The target is the head-tail adaptor protein of an unclassified Sphingomonas, or possibly one domain of it.

Target sequence: MQAGKYNRRIAIYRPVPVSDGVGGQTEDWRLIGHRRVRGRPVGGSQSDVSGMLADQQSWRIEMRKMDIRTGYRVVLDGARYRVRSAVDPDGGRRDLVVLIDMELPE

Starting antibody Fv, with heavy (HC) and light (LC) chains each numbered sequentially: VH: QVQLQESGPGLVAPSQSLSITCTVSGFSLTSAIVNWVRQPPGKGLEWLGMITFSGVGLYNSALKSRLSISKDNSKSQVFLKMNSLHTDDTARYYCARNGFLGIAYWGQGTTLTVSS VL: DIVLTQSPASLSASVGETVTITCRASGNIHGAVAWYQQKQGKSPQLLVYSASSLADGVPSRFSGSGSGTQYSLKINSLQPEDFGSYYCQHFYDYPYTFGGGTKLEIK

This is the structural model for those sequences.
Amino acid sequence: MQAGKYNRRIAIYRPVPVSDGVGGQTEDWRLIGHRRVRGRPVGGSQSDVSGMLADQQSWRIEMRKMDIRTGYRVVLDGARYRVRSAVDPDGGRRDLVVLIDMELPE
Amino acid sequence: QVQLQESGPGLVAPSQSLSITCTVSGFSLTSAIVNWVRQPPGKGLEWLGMITFSGVGLYNSALKSRLSISKDNSKSQVFLKMNSLHTDDTARYYCARNGFLGIAYWGQGTTLTVSS
Amino acid sequence: DIVLTQSPASLSASVGETVTITCRASGNIHGAVAWYQQKQGKSPQLLVYSASSLADGVPSRFSGSGSGTQYSLKINSLQPEDFGSYYCQHFYDYPYTFGGGTKLEIK
């Protein structure tokens, strides 16, 4: 494809459930790889929950198809994101459009 | 070529506020993350916070109540403000841009001394 | 907050020796670790990212390794220019804390 268009690298992690010893689960993460991608930031959104405004930061990522799904973790430019969606845009089975949202501190 | 340069007041009295400017070149602030890191004399590095491409600041939890990071994309400048200075805030202050997984581009730093 | 504990805090070694610096995290950081070198009076410089990948222009005598909570930076065949301070940093959860540093001095 058009390799000259890739402008970022991402690290991709798959969630692995881990027992917390009391009948619940915590998330652990397994690195599945690094990928070169074409990404651009998409505009922040505001949400008014409990009277608080929060700007969210998101990216739209174009990449070669791989095992990346909702709930996966992505690291881009040293910041942590969560995958919102990963869609094959035209059914061609070669590419994905991935939306990722920055994980902000609690 | 990527460059960052800090400019600050040098000397500030206790209880006053710090303002340091980071001027960048060779990249756009709309698609990069810039960190602030400080280093007291003879001591280690302390991450202060970062500002995202959309202008959201994230801060060291211990300093969050005193810090504000902002930027002006058109002037290629990132700003660090810190209120209620103590002598313990004496340090060299760096601005630095993230690379892939790590902080790949560092300014030279500017020294702040907090003294009466 | 995830705390990074570096050891040793200081180290004396001769040119030509091999040294290892360790970084232990208070929780799993899944390889999201960078290593920096800081020479006296200079800014830090990235040596290793993603636990084991060398940054551009870094000599192959440097290597990073580790997983989970335990990470190491190894310097083979020390050169005079390798003396200085070394720091680890994680990129797993905010805040992105640094280790306390290791000062590497000539013997």

Every structure and effect described here is a computer prediction, not a measurement.

## HC F100H and LC Y94D

HC F100 rests against the target's R9, I10, A11 and H34 and forms a backbone hydrogen bond with G78, while LC Y94 lies on target P105. Does binding drop with HC F100H and LC Y94D?

Yes, it is predicted to drop sharply, and the variant cannot be placed reliably. Both edits make a packing side chain more polar, and either could be responsible.

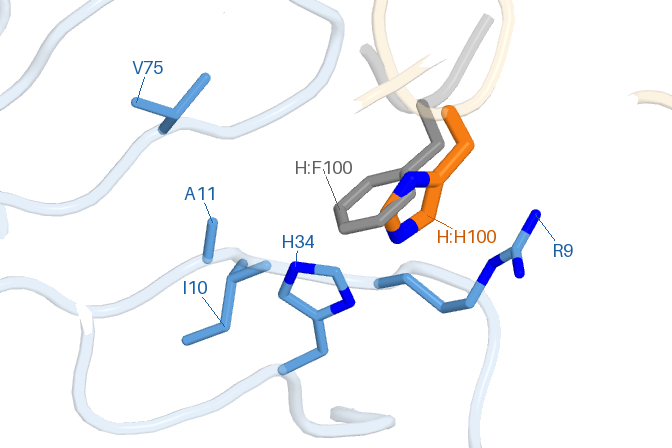
HC F100H, laid onto the template's pose, near R9, I10, A11 and H34, with the old side chain gray, the new one orange and target residues blue. Dashes in these pictures mark polar contacts in a single prediction; only those that persist from model to model count as bonds in the text.

## HC F53V

The ring of HC F53 lies against target P41, Q57 and W59. Does the HC F53V variant hold on more tightly?

Seemingly not; its predicted grip loosens greatly, and no dependable pose emerges. Valine is still hydrophobic, but probably too short to cover the proline and tryptophan as a flat ring does.

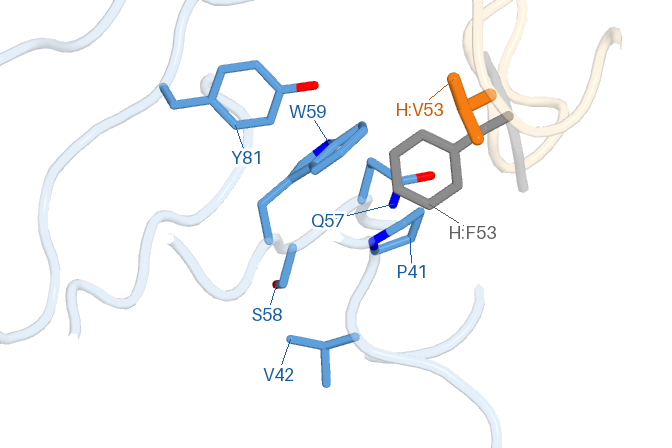
HC F53V with target P41, Q57 and W59.

## HC L101H and LC D93E

HC L101 touches target V75, and LC D93 forms a salt bridge with target R80. Introduce HC L101H and LC D93E, and what happens to binding?

Predicted binding decreases steeply, leaving the arrangement uncertain. Glutamate keeps the charge, so a polar ring beside V75 is the likelier problem, though neither edit is tested alone.

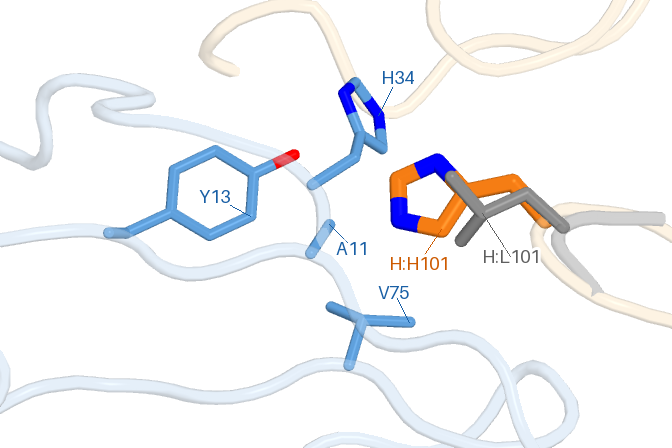
HC L101H with target A11, Y13, H34 and V75.

## LC G31K

LC G31 has no steady contact with the target. What happens when the binder carries LC G31K?

Binding probably improves in the model, and this variant becomes the template. The lysine just grazes target L31, while HC V56 gains contact with target Q57. So light a touch hardly explains the gain; replacing a flexible glycine may also steady the loop.

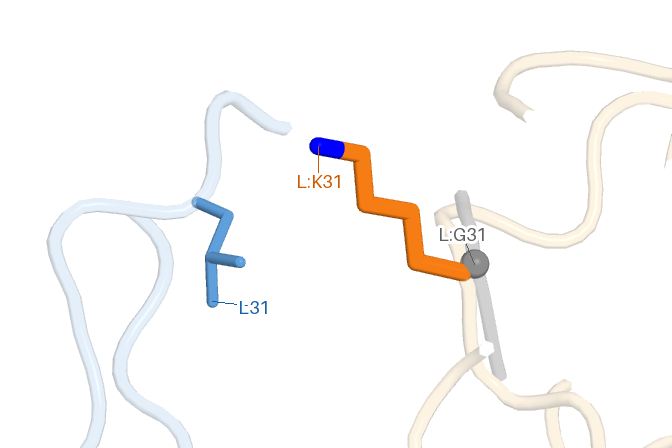
LC G31K with target L31.

## HC F100W

HC F100 still sits against target R9, I10, A11 and H34. With HC F100W, would the binder hold the target more firmly?

No, far less firmly by prediction, and without a trustworthy pose. Tryptophan keeps the aromatic character but adds bulk, which suggests that space here is limited.

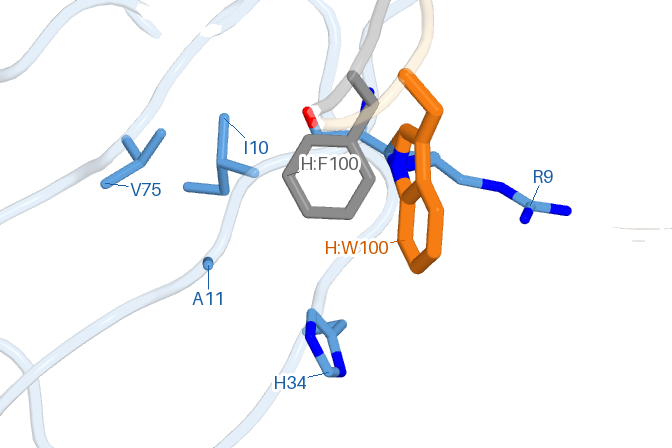
HC F100W with target R9, I10, A11 and H34.

## HC S31L and HC L101Y

HC S31 touches target Y6 and P41 and hydrogen-bonds to R8 through its backbone, while HC L101 meets V75. Does binding drop with HC S31L and HC L101Y?

Yes, the predicted drop is large, and the complex has no clear geometry. Both side chains grow, so crowding at either site is plausible.

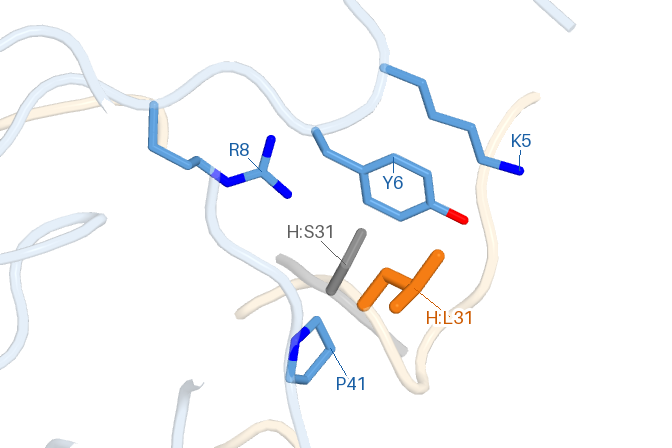
HC S31L with target Y6, R8 and P41.

## LC S53V

LC S53 only brushes target H34. Does the LC S53V variant hold on more tightly?

Seemingly not; its modelled grip loosens. Valine finds no steady partner, and hydrogen bonds disappear between LC H30 and target Y13 and between LC Y92 and target R73. This edge position may prefer a polar residue, though the local contacts do not explain those distant losses.

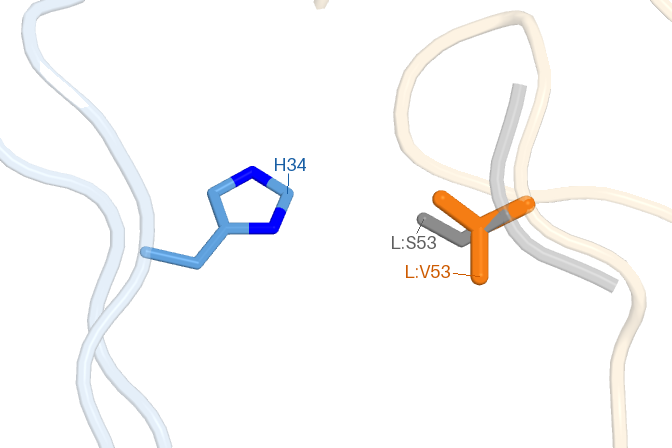
LC S53V with target H34.

## LC H30L and LC S50L

LC H30 lies against target Y13 and W29 and hydrogen-bonds to Y13, D28 and the W29 backbone. LC S50 hydrogen-bonds to target H34. Introduce LC H30L and LC S50L, and what happens?

Predicted binding decreases. The leucines still touch Y13, W29 and H34, but the hydrogen bonds at both positions vanish, and contacts shift elsewhere. Hydrophobic contact alone seems a poor substitute along this partly polar surface.

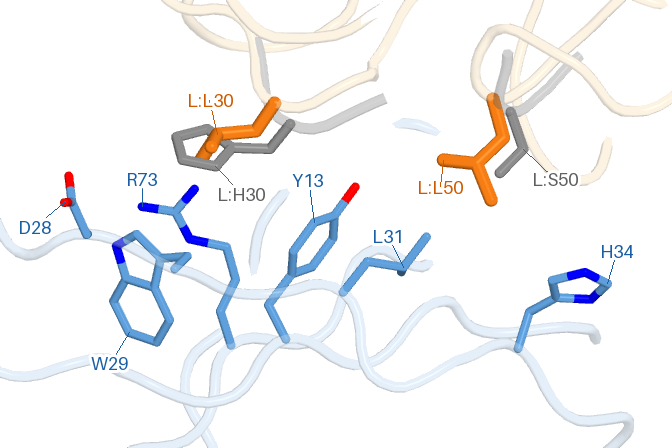
LC H30L and LC S50L with target Y13, D28, W29 and H34.

## HC L101I and LC H30Y

HC L101 contacts target V75, and LC H30 combines packing and hydrogen bonding around target Y13, D28 and W29. What happens when the binder carries HC L101I and LC H30Y?

Computed binding probably improves, and both edits enter the template. Isoleucine stays on V75. Tyrosine lies against Y13, D28 and W29, keeping the hydrogen bonds to Y13 and D28 but not the one to W29. LC F91 also gains contact with target G78. Each edit preserves its position's basic chemistry, perhaps with a better fit, and the credit cannot be divided.

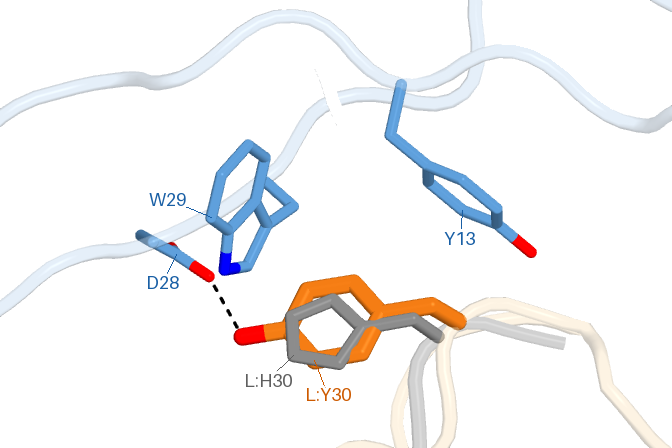
LC H30Y with target Y13, D28 and W29.

## HC T30I and HC N98E

HC T30 skims target P41, while HC N98 sits against target D77 and hydrogen-bonds to its backbone. With HC T30I and HC N98E, would the binder hold more firmly?

No, the prediction is far weaker, with no credible placement. Glutamate cannot donate the hydrogen bond that asparagine can, and it brings a negative charge close to D77. That is a likely cause, though T30I may contribute.

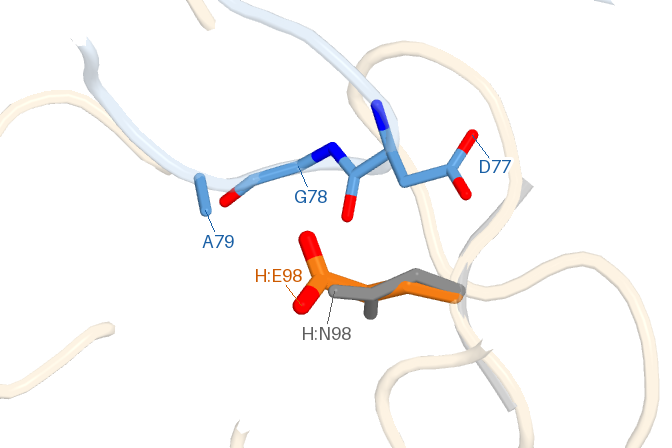
HC N98E, laid onto the template's pose, with target D77, G78 and A79.

## LC F91H

LC F91 rests on target G78. Does binding drop with LC F91H?

Yes, it is expected to fall heavily, and the pose becomes unreliable. Glycine leaves its backbone exposed to close packing, and a smaller, more polar ring may cover it poorly or disturb the neighboring binder loops.

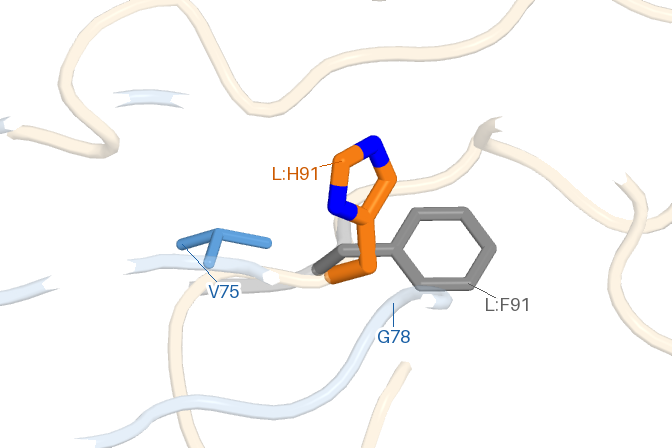
LC F91H, laid onto the template's pose, with target V75 and G78.

## HC I33N and HC I101F

HC I33 lightly touches target D77, A79 and M102, and HC I101 sits on V75. Does a variant with HC I33N and HC I101F hold on more tightly?

Seemingly not; its predicted grip is far looser and its position unresolved. Every variant with a ring at HC 101 has fared badly, hinting at a tight space, but each carries a second edit that could be to blame.

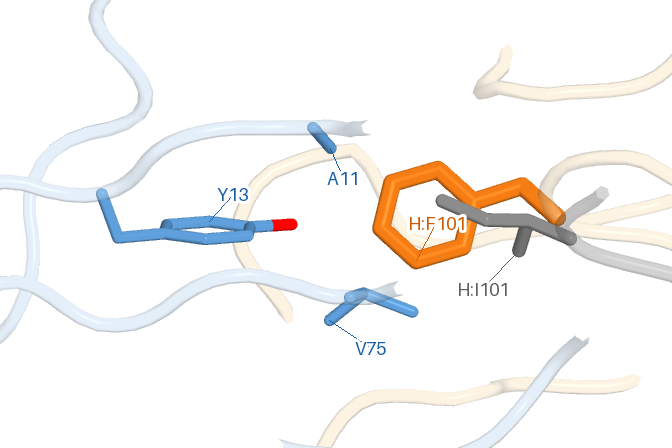
HC I101F with target A11, Y13 and V75.

## HC F53Q and LC Y30H

HC F53 covers target P41, Q57 and W59, while LC Y30 engages Y13, D28 and W29. Introduce HC F53Q and LC Y30H, and what happens?

Predicted binding decreases drastically, with no convincing complex. Earlier templates accommodate histidine at LC 30, so suspicion falls on F53Q, which, like F53V, removes the ring from P41 and W59.

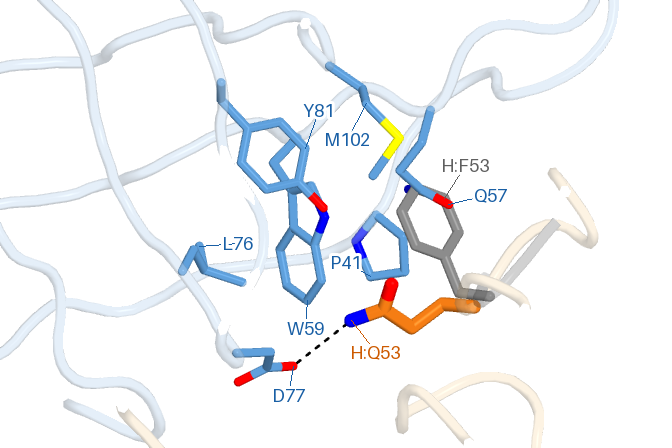
HC F53Q with target P41, Q57 and W59.

## HC F100V and LC Y96R

HC F100 contacts target R9, I10, A11 and H34 and bonds backbone to backbone with G78. LC Y96 leans on G78 and hydrogen-bonds to its backbone. What happens when the binder carries HC F100V and LC Y96R?

Binding probably improves in the model, and the pair joins the template. Valine keeps the phenylalanine's contacts, and arginine keeps the hydrogen bond to G78 without the packing. HC S31 gains contacts with target R8 and W59, and HC F53 with M102, while some LC contacts go, including the salt bridge from D93 to target R80.

HC 100 evidently needs no ring, and a compact hydrophobic residue may let the heavy chain settle closer. The arginine could equally be behind the gain.

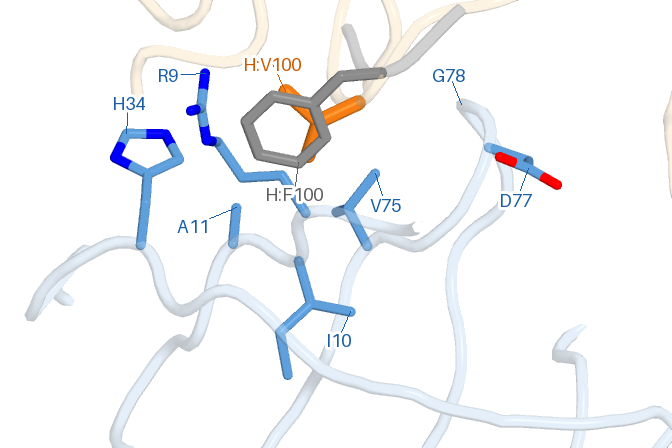
HC F100V with target R9, I10, A11, H34 and G78.

## HC I33N

HC I33 makes only glancing contact with target D77, A79 and M102. With HC I33N alone, would the binder hold more firmly?

No, much less firmly, according to the prediction. Asparagine gains a hydrogen bond to the D77 backbone, but the pose shifts. HC G99 loses its backbone bond to target G78, HC V100 leaves A11, and HC S31 leaves W59. Isoleucine probably helps position these loops, and this edit could also account for the earlier loss alongside I101F.

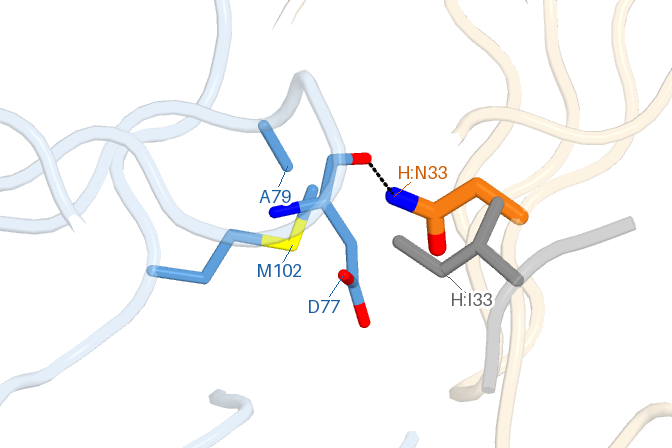
HC I33N with target D77, A79 and M102.

## HC S31D and HC T52V

HC S31 hydrogen-bonds to target R8 and touches P41 and W59. HC T52 hydrogen-bonds to target Q57 and lies against Q57 and M102. Does binding drop with HC S31D and HC T52V?

Yes, predicted binding drops. Aspartate forms a salt bridge with R8, but valine keeps only the M102 contact. It has threonine's shape without the hydroxyl, so losing Q57 may outweigh the new charge pair.

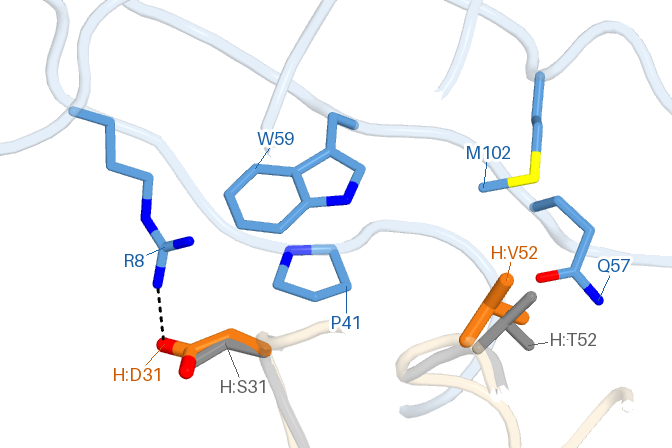
HC S31D and HC T52V with target R8, Q57 and M102.

## HC L58F and LC A32I

HC L58 rests against target L104 and P105, and LC A32 just reaches target Y13. Does a variant with HC L58F and LC A32I hold on more tightly?

Seemingly not; its computed grip loosens severely, and no pose is dependable. Both edits add hydrophobic bulk, for which one or both sites may lack room.

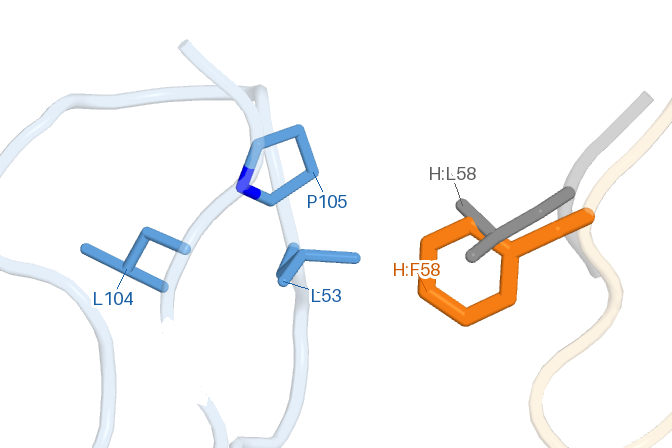
HC L58F with target L104 and P105.

## HC S31D and LC S53E

HC S31 engages target R8, P41 and W59, while LC S53 sits at the fringe of target H34. Introduce HC S31D and LC S53E, and what happens?

Predicted binding stays put, so the template is unchanged. Aspartate again pairs with R8, glutamate settles against H34, and HC R97 gains a salt bridge to target D77, while LC Y49 loses contact with H34. Exposed salt bridges often bring little net gain, since the charges must give up water. The result also points toward T52V as the liability in the earlier pairing.

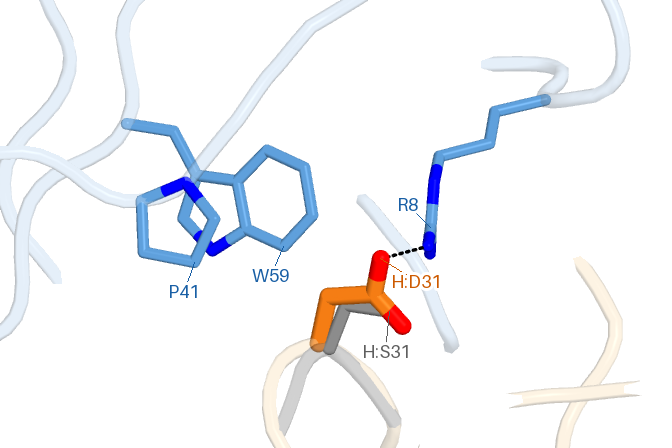
HC S31D with target R8, P41 and W59.

## The resulting design

The best design carries HC F100V and L101I with LC H30Y, G31K and Y96R. It is predicted to bind far better than the start, with moderate confidence in the modelled interface.

Final sequence: VH: QVQLQESGPGLVAPSQSLSITCTVSGFSLTSAIVNWVRQPPGKGLEWLGMITFSGVGLYNSALKSRLSISKDNSKSQVFLKMNSLHTDDTARYYCARNGVIGIAYWGQGTTLTVSS VL: DIVLTQSPASLSASVGETVTITCRASGNIYKAVAWYQQKQGKSPQLLVYSASSLADGVPSRFSGSGSGTQYSLKINSLQPEDFGSYYCQHFYDYPRTFGGGTKLEIK

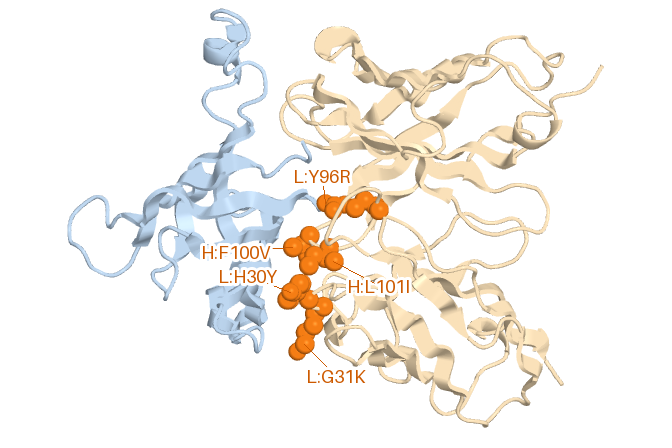
The final complex, with the target pale blue, the binder pale orange and the side chains that differ from the start as orange spheres.

## What this target wants

The predictions favor compact hydrophobic residues at the center: valine at HC 100 against target R9, I10, A11 and H34, and isoleucine at HC 101 against V75. They favor phenylalanine at HC 53, over target P41 and W59, and at LC 91, over G78. Isoleucine at HC 33 appears to support the pose despite its slight contact.

Around these, the favored design supplies hydrogen bonds. HC N98, G99 and V100 and LC R96 bond to the target backbone at D77 and G78. The hydroxyls of HC T52 and LC S50 meet target Q57 and H34, and LC Y30 offers both a ring and a hydroxyl near D28 and W29. Next to it, lysine at LC 31 is preferred to glycine.

The predictions argue against tryptophan at HC 100 and valine at LC 53. More tentatively, since those edits come in pairs, they disfavor rings at HC 101, an acid at HC 98 and hydrophobic replacements for hydrogen-bonding residues. A new salt bridge or hydrogen bond alone is no sign of better predicted binding; what seems to count is preserving the surrounding fit.